Ranking mutations in a minibinder against an Agrobacterium DNA helicase

The binder covered a surface of an Agrobacterium DNA helicase made mostly of loops, where exposed backbone and a few hydrophobic side chains lay among acidic residues and arginines. The 73-residue binder met it mainly with its second and third helices. All structures and binding effects here were inferred by computation, not observed in experiments.

Target sequence: MKLSTPIFQLKRRAKLMVRNNAIPLHEALDQIAREEGFARWSLLSAHIAAGSLSEDLFSRIVDGDMLLLAGRPGQGKTALGFDLLRAAADDGRQSVLFTLEMTEKQARKRIEKHAAGQRETEIMTSDEICADYIIRHLSPATPGTFAVIDYLQILDQQRHKPDLSQQVTALGEFAQKTGVIFAFISQVDRSFDPEVKRLPDMRDIRLPNLLDLGLFTKACFLNNGETQLHNVN

Starting binder: DEVAREFLATVEEGTAEARASVERGENVEAAQRYIEKLEGLRARFQRTKNPSLRRILLDLAEDDLEGLRVQIQ

The two are predicted to dock like this:
């Protein structure tokens, strides 16, 4: 979702509303956010932060990266994943989305093309998605191919398959060999308390504790419009 | 079947809240997005017998309900 004007102009309009209508600034900001299609200003701010982050993050990715995108629901991690898919397509790369939550049509609407000739993102929605499935599908991929896995925990669905740690290890080895880049969207555990700390970290990932988080090369944590990006390796 | 009952309840609660928001003309784009997500999860849940996948779909539905409430409240 794009803003009608740059965010500094929206903030200026809010300040004028405060002066003209004698209302609190937070009410003015929330009204402007609703005009832009957001329930409140905090959600608009989170959306913008995710977009700026995607530009910065895309400039830093390298072939073979294993990127973790983590946050609570509604905190912008899925929007970040889609922004990265668009950036990869705009850069002329092969791009692929693996998802259980969306149909192909729904995902295409979310990806939204902005330029003619943009390479189409491939969308995989099979119930059979796991590391082996992903690797088979990407076996012909060229270096720099960008794949988003929505979401990491879908790899933990089958007791007959290797555990999640072994699956992420396999994907990391594949990425190193082929130059494919993986971004994993991950849920932060419900036990994360933003009153205790402002951003989640690796210990807050919703997993049964068996994953070697050192398998990721970059991690981005999101909460309430705040972000932290760091290299894990 | 506890998982199936919880899943259905979660999806029905979320779609009802989202549809009410659409009917009021509030947060329409976000609410419609969540209706589509929840309906897709329901269809996938109904066609699978895999208990682990069903548990993942329940977790996704609960996350969608939380995400919807963040967006419309």
């Amino acid at each position: 979702m794009k803003l009608s004007t740059p965010i500094f102009q929206l903030k200026r309009r809010a300040k004028l509303m405060v002066r003209n209508n004698a209302i609190p600034l937070h009410e003015a900001l929330d009204q402007i956010a609703r005009e832009e299609g957001f329930a409140r200003w905090s959600l608009l701010s989170a959306h913008i932060a995710a977009g700026s982050l995607s530009e910065d993050l895309f400039s830093r990715i390298v072939d073979g990266d294993m990127l973790l995108l983590a946050g609570r629901p509604g905190q912008g991690k899925t929007a970040l994943g889609f922004d990265l898919l668009r950036a990869a397509a705009d850069d002329g790369r092969q791009s692929v989305l693996f998802t259980l939550e969306m149909t192909e049509k729904q995902a295409r609407k979310r990806i939204e093309k902005h330029a003619a000739g943009q390479r189409e993102t491939e969308i995989m929605t099979s119930d059979e998605i796991c590391a082996d499935y992903i690797i088979r599908h990407l076996s012909p991929a060229t270096p720099g191919t960008f794949a988003v896995i929505d979401y990491l925990q879908i790899l933990d669905q089958q007791r007959h398959k290797p555990d999640l740690s072994q699956q992420v290890t396999a994907l990391g080895e594949f990425a190193q060999k082929t130059g494919v880049i993986f971004a994993f969207i991950s849920q932060v555990d419900r036990s994360f308390d933003p009153e205790v700390k402002r951003l989640p970290d690796m210990r807050d990932i919703r997993l049964p504790n068996l994953l070697d988080l050192g398998l990721f090369t970059k991690a981005c944590f999101l909460n309430n419009g705040e972000t932290q990006l760091h290299n894990v390796n | 079947d506890e998982v199936a009952r919880e899943f259905l309840a979660t999806v029905e609660e979320g779609t009802a809240e989202a549809r009410a928001s659409v009917e009021r003309g509030e947060n329409v784009e976000a609410a419609q997005r969540y209706i589509e997500k929840l309906e897709g999860l329901r269809a996938r849940f109904q066609r699978t017998k895999n208990p682990s996948l069903r548990r993942i779909l329940l977790d996704l539905a609960e996350d969608d309900l939380e995400g919807l409430r963040v967006q419309i409240q």

Each candidate added one binder mutation to the baseline, meaning the best design up to that point.

I72T, at the end of helix 3, replaced an isoleucine that only grazed target A39. It ranked better and became the baseline. Threonine also just grazed A39, but binder N27 gained a hydrogen bond to that residue's backbone and binder V70 settled against target G74, so the benefit may have been indirect.

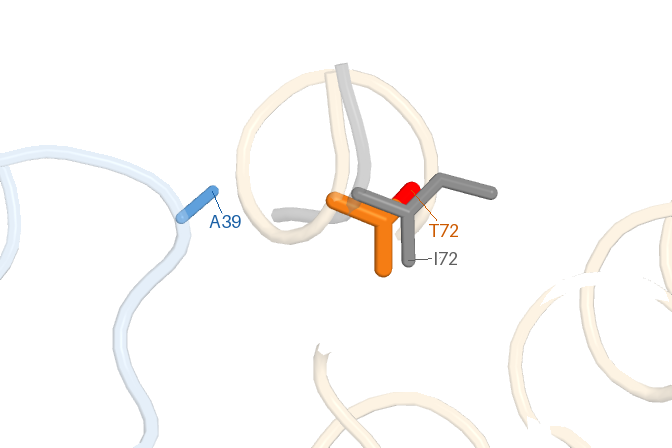
I72T beside target A39, with the old side chain gray, the new one orange and target residues blue. Throughout, dashed lines are the polar contacts of just the one model drawn; a bond that most other predictions lack is treated as absent in the text.

K37V changed a helix 2 lysine that lay against target E101 and formed a salt bridge with it. This candidate came out far behind in the prediction, and it could not be placed on the target with confidence. A short, nonpolar valine probably left the glutamate without a partner, and its branching also suits helices poorly.

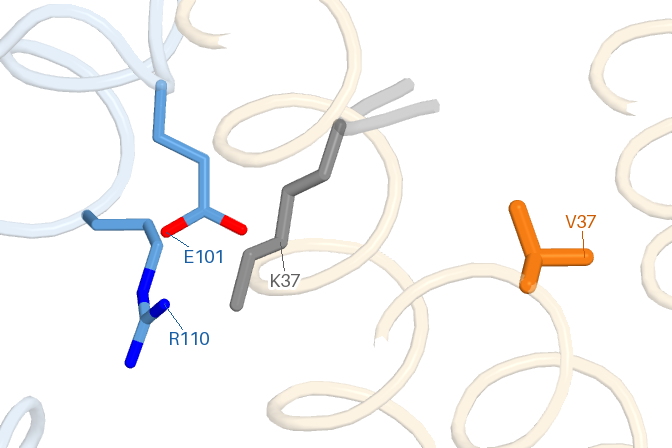
K37V, overlaid on the earlier design's pose, with target E101 and R110.

In helix 3, G67I added a side chain where glycine had lightly brushed target P73 and G74. It ranked worse. Isoleucine packed against both, but binder N27 lost its hold on target A39, and binder E29 left target M1. The branched side chain may have nudged the binder out of position.

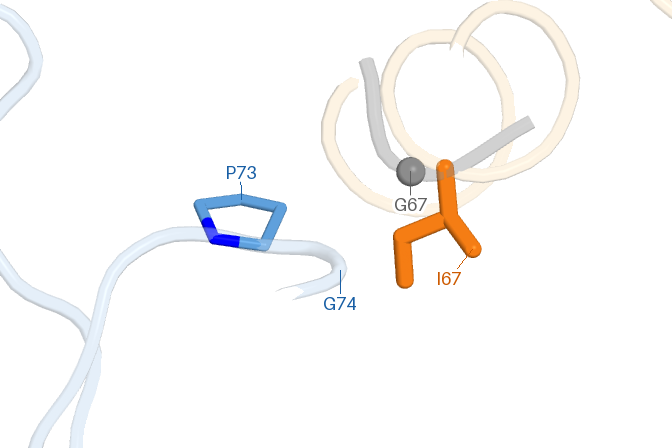
G67I with target P73 and G74.

L53R replaced a leucine early in helix 3 that rested on target D127 and Q157. The prediction put it behind the baseline. Arginine kept the Q157 contact and hydrogen-bonded to the D127 backbone, but neither it nor binder R44 packed against D127 any longer. The new bond apparently did not make up for the looser fit.

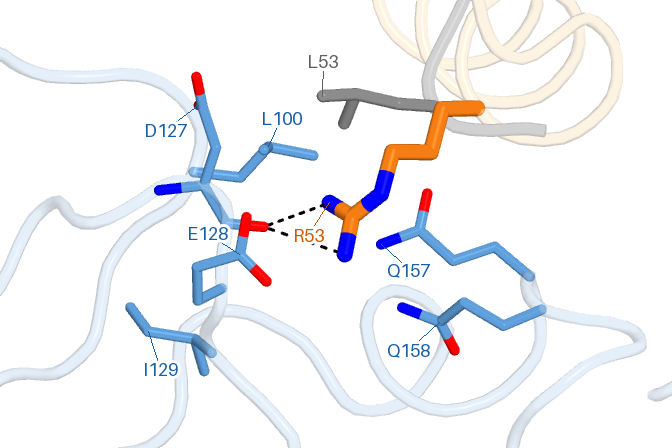
L53R among target residues including L100, D127 and Q157.

One turn along, I56R changed an isoleucine nestled against target I154 and Q157. It ranked far worse. Arginine made a salt bridge and a backbone hydrogen bond with target D156, and nearby binder leucines picked up target L100. Even so, the original packing was gone, and a charge was probably costly in this partly hydrophobic spot.

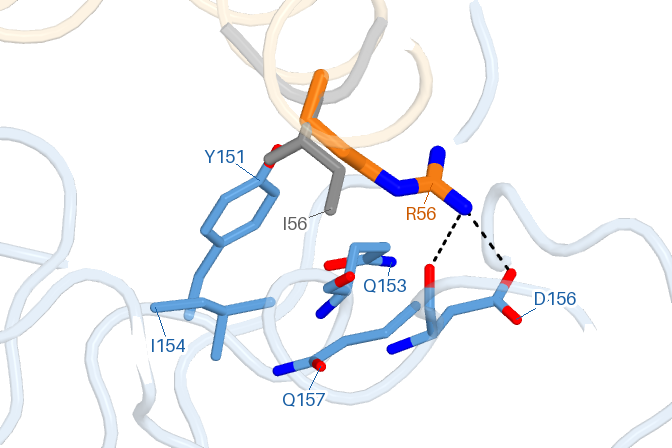
I56R with target Y151, Q153, I154, D156 and Q157.

K37Q substituted glutamine for the lysine paired with target E101. It came out about level and was not carried forward. Glutamine still lay against E101 and hydrogen-bonded to it. Taken with the valine result, this suggested that reach and a hydrogen bond donor mattered more here than positive charge.

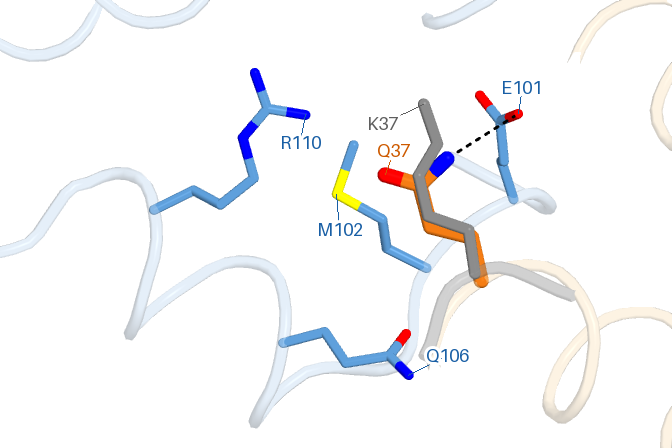
K37Q with target E101, M102, Q106 and R110.

E62P altered a helix 3 glutamate that formed a salt bridge with target R190. The candidate fell far behind, with no reliable binding arrangement predicted. Besides removing the charge, proline lacks the backbone NH that a helix needs, so it probably distorted the helix. The two effects could not be separated.

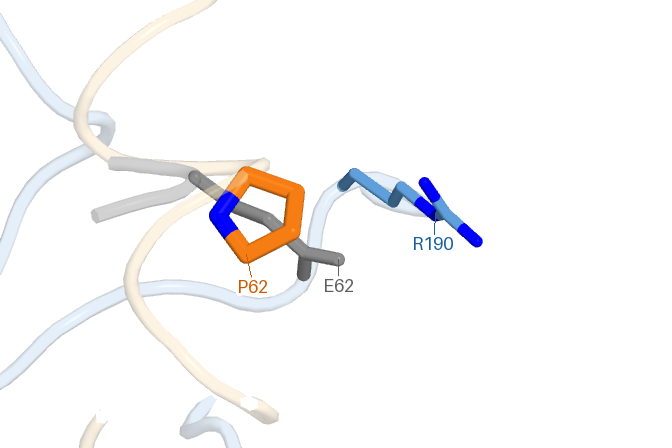
E62P beside target R190.

Back in helix 2, R33E reversed the charge of an arginine that lay against target R110. It came out ahead and joined I72T in the baseline. Glutamate kept the packing and added a salt bridge to R110, most likely turning a repulsion between two arginines into an attraction.

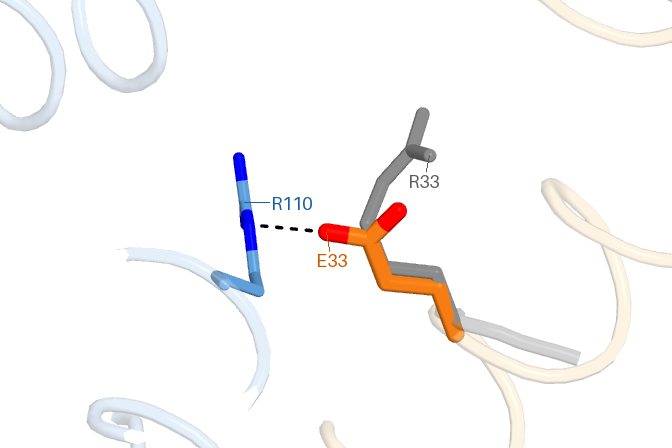
R33E beside target R110.

Q71E changed a glutamine late in helix 3 that touched target L43 and hydrogen-bonded to the backbone of target G74. The ranking hardly moved, so glutamine stayed. Glutamate lost both interactions and simply rested on G74, which suggested that neither was decisive.

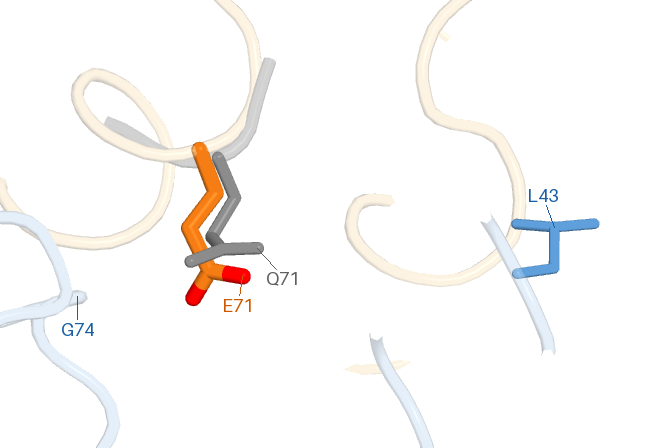
Q71E with target L43 and G74.

E66P replaced a helix 3 glutamate that paired with target R72 and leaned on target P73. It ranked far worse, and the prediction gave no trustworthy complex. As at position 62, a disrupted helix was a likely cause, along with the lost salt bridge.

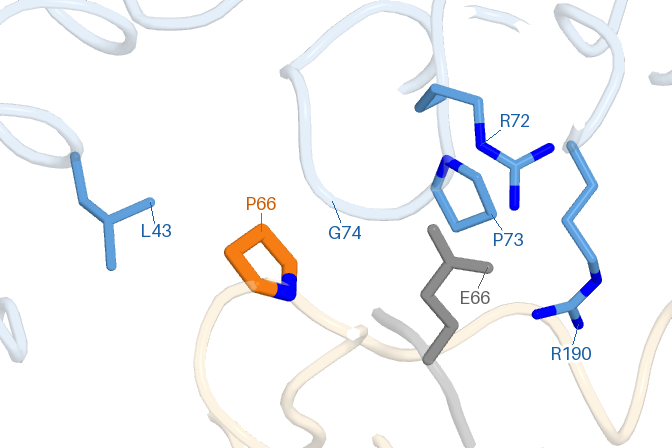
E66P, overlaid on the earlier design's pose, with target residues including R72, P73 and G74.

In the middle of helix 3, L60S swapped out a leucine seated against target Y151. This one came out far behind. Serine hydrogen-bonded to the tyrosine, but a small hydroxyl group was presumably a poor substitute for hydrophobic contact with the aromatic ring.

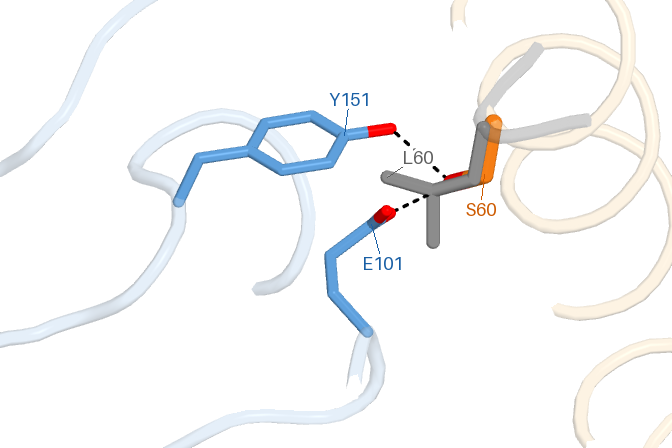
L60S with target E101 and Y151.

E36Q neutralized a helix 2 glutamate that formed a salt bridge with target K109 and met target Q106 through packing and a backbone hydrogen bond. It ranked about the same and was not kept. Glutamine only skimmed Q106, so the original interactions seemed to contribute little overall.

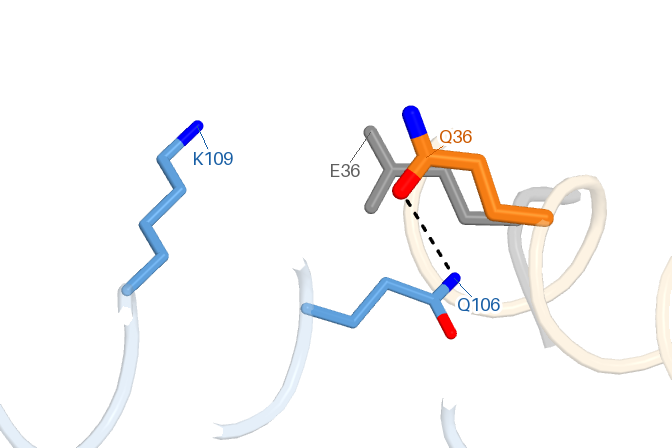
E36Q with target Q106 and K109.

Q73S shortened the binder's C-terminal residue, whose backbone hydrogen-bonded to target R40. The result was roughly a tie, leaving the baseline in place. Serine made the same bond, as expected for a contact that did not use the side chain.

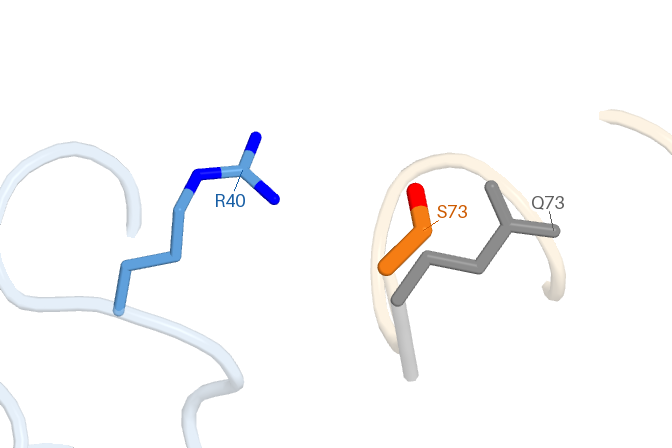
Q73S beside target R40.

A16S changed a helix 1 alanine with no consistent target contact. It too ranked level with the baseline and was set aside. Serine found no steady partner either, which fitted a position away from the interface.

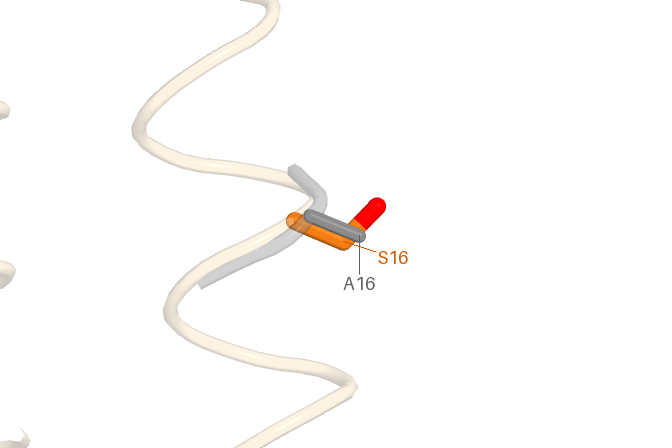
A16S, with no target residue near enough to be drawn.

G40N put a side chain on a helix 2 glycine that had no lasting contact with the target. The candidate ranked better and became the baseline. Asparagine hydrogen-bonded to the backbone of target E101 and to target Q106, while binder E36 gave up its own bond to Q106. Binder R44 and L53 also gained packing against target D127 and Q157, respectively. The amide probably filled a gap lined with polar groups.

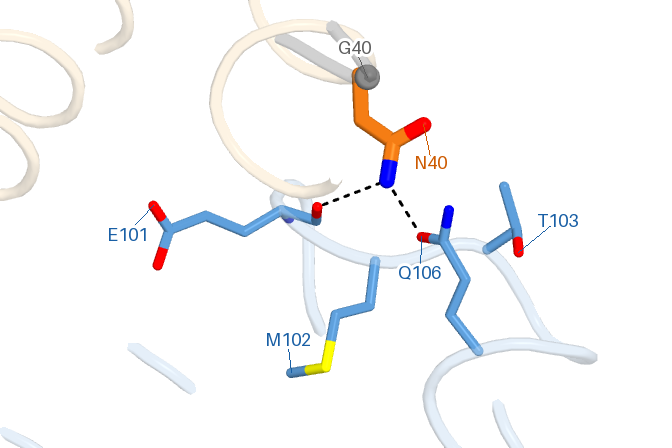
G40N with target E101, M102, T103 and Q106.

G67L returned to the glycine that brushed target P73 and G74. It came out about even, and glycine was retained. Leucine packed against P73, while binder N40 traded its bond to target Q106 for one to the backbone of target L100. Leucine branches farther from the backbone than isoleucine and may have fitted more easily, although the two were tested on different baselines.

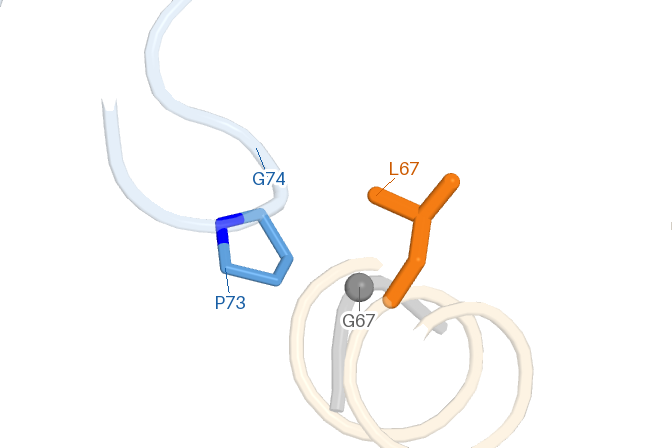
G67L with target P73 and G74.

L53A trimmed the leucine lying on target D127 and Q157. It ranked worse. Alanine still touched Q157 and made a backbone-to-backbone hydrogen bond with it, but no longer reached D127, and binder N40 lost its bond to target Q106. Both alanine and arginine had given up packing against D127, which pointed to leucine's size and shape as the useful features.

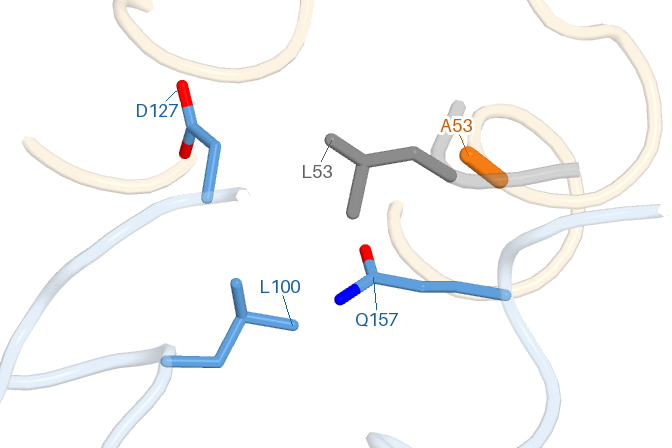
L53A with target L100, D127 and Q157.

The best design overall carried I72T, R33E and G40N. It ranked far better than the start, and its interface was predicted with confidence.

Final binder: DEVAREFLATVEEGTAEARASVERGENVEAAQEYIEKLENLRARFQRTKNPSLRRILLDLAEDDLEGLRVQTQ

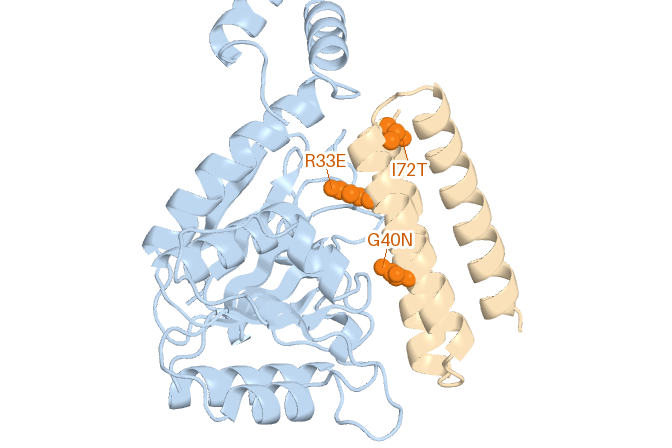
The final complex, with the target pale blue, the binder pale orange and the side chains changed by R33E, G40N and I72T as orange spheres.

Against this target, the predictions favored an unbroken helix 3 with hydrophobic side chains at binder positions 53, 56 and 60, covering target D127, Q157, I154 and Y151. Farther along, binder E62, D63 and E66 paired with target R190, R206 and R72, although no candidate tested those charges in isolation. Threonine was preferred to isoleucine at binder position 72, for reasons its own contacts did not explain.

On helix 2, the predictions favored an acid at position 33 facing target R110, a long hydrogen bond donor at 37 beside target E101, and asparagine at 40 reaching target E101 and Q106. Binder R44 tied into target L100, T125 and D127 but was never varied. Binder positions 16, 36, 71 and 73 tolerated the substitutions tried. The changes to avoid, according to the predictions, were proline within helix 3, valine at 37, isoleucine at 67, and trading the packing at 53, 56 or 60 for a new hydrogen bond or salt bridge.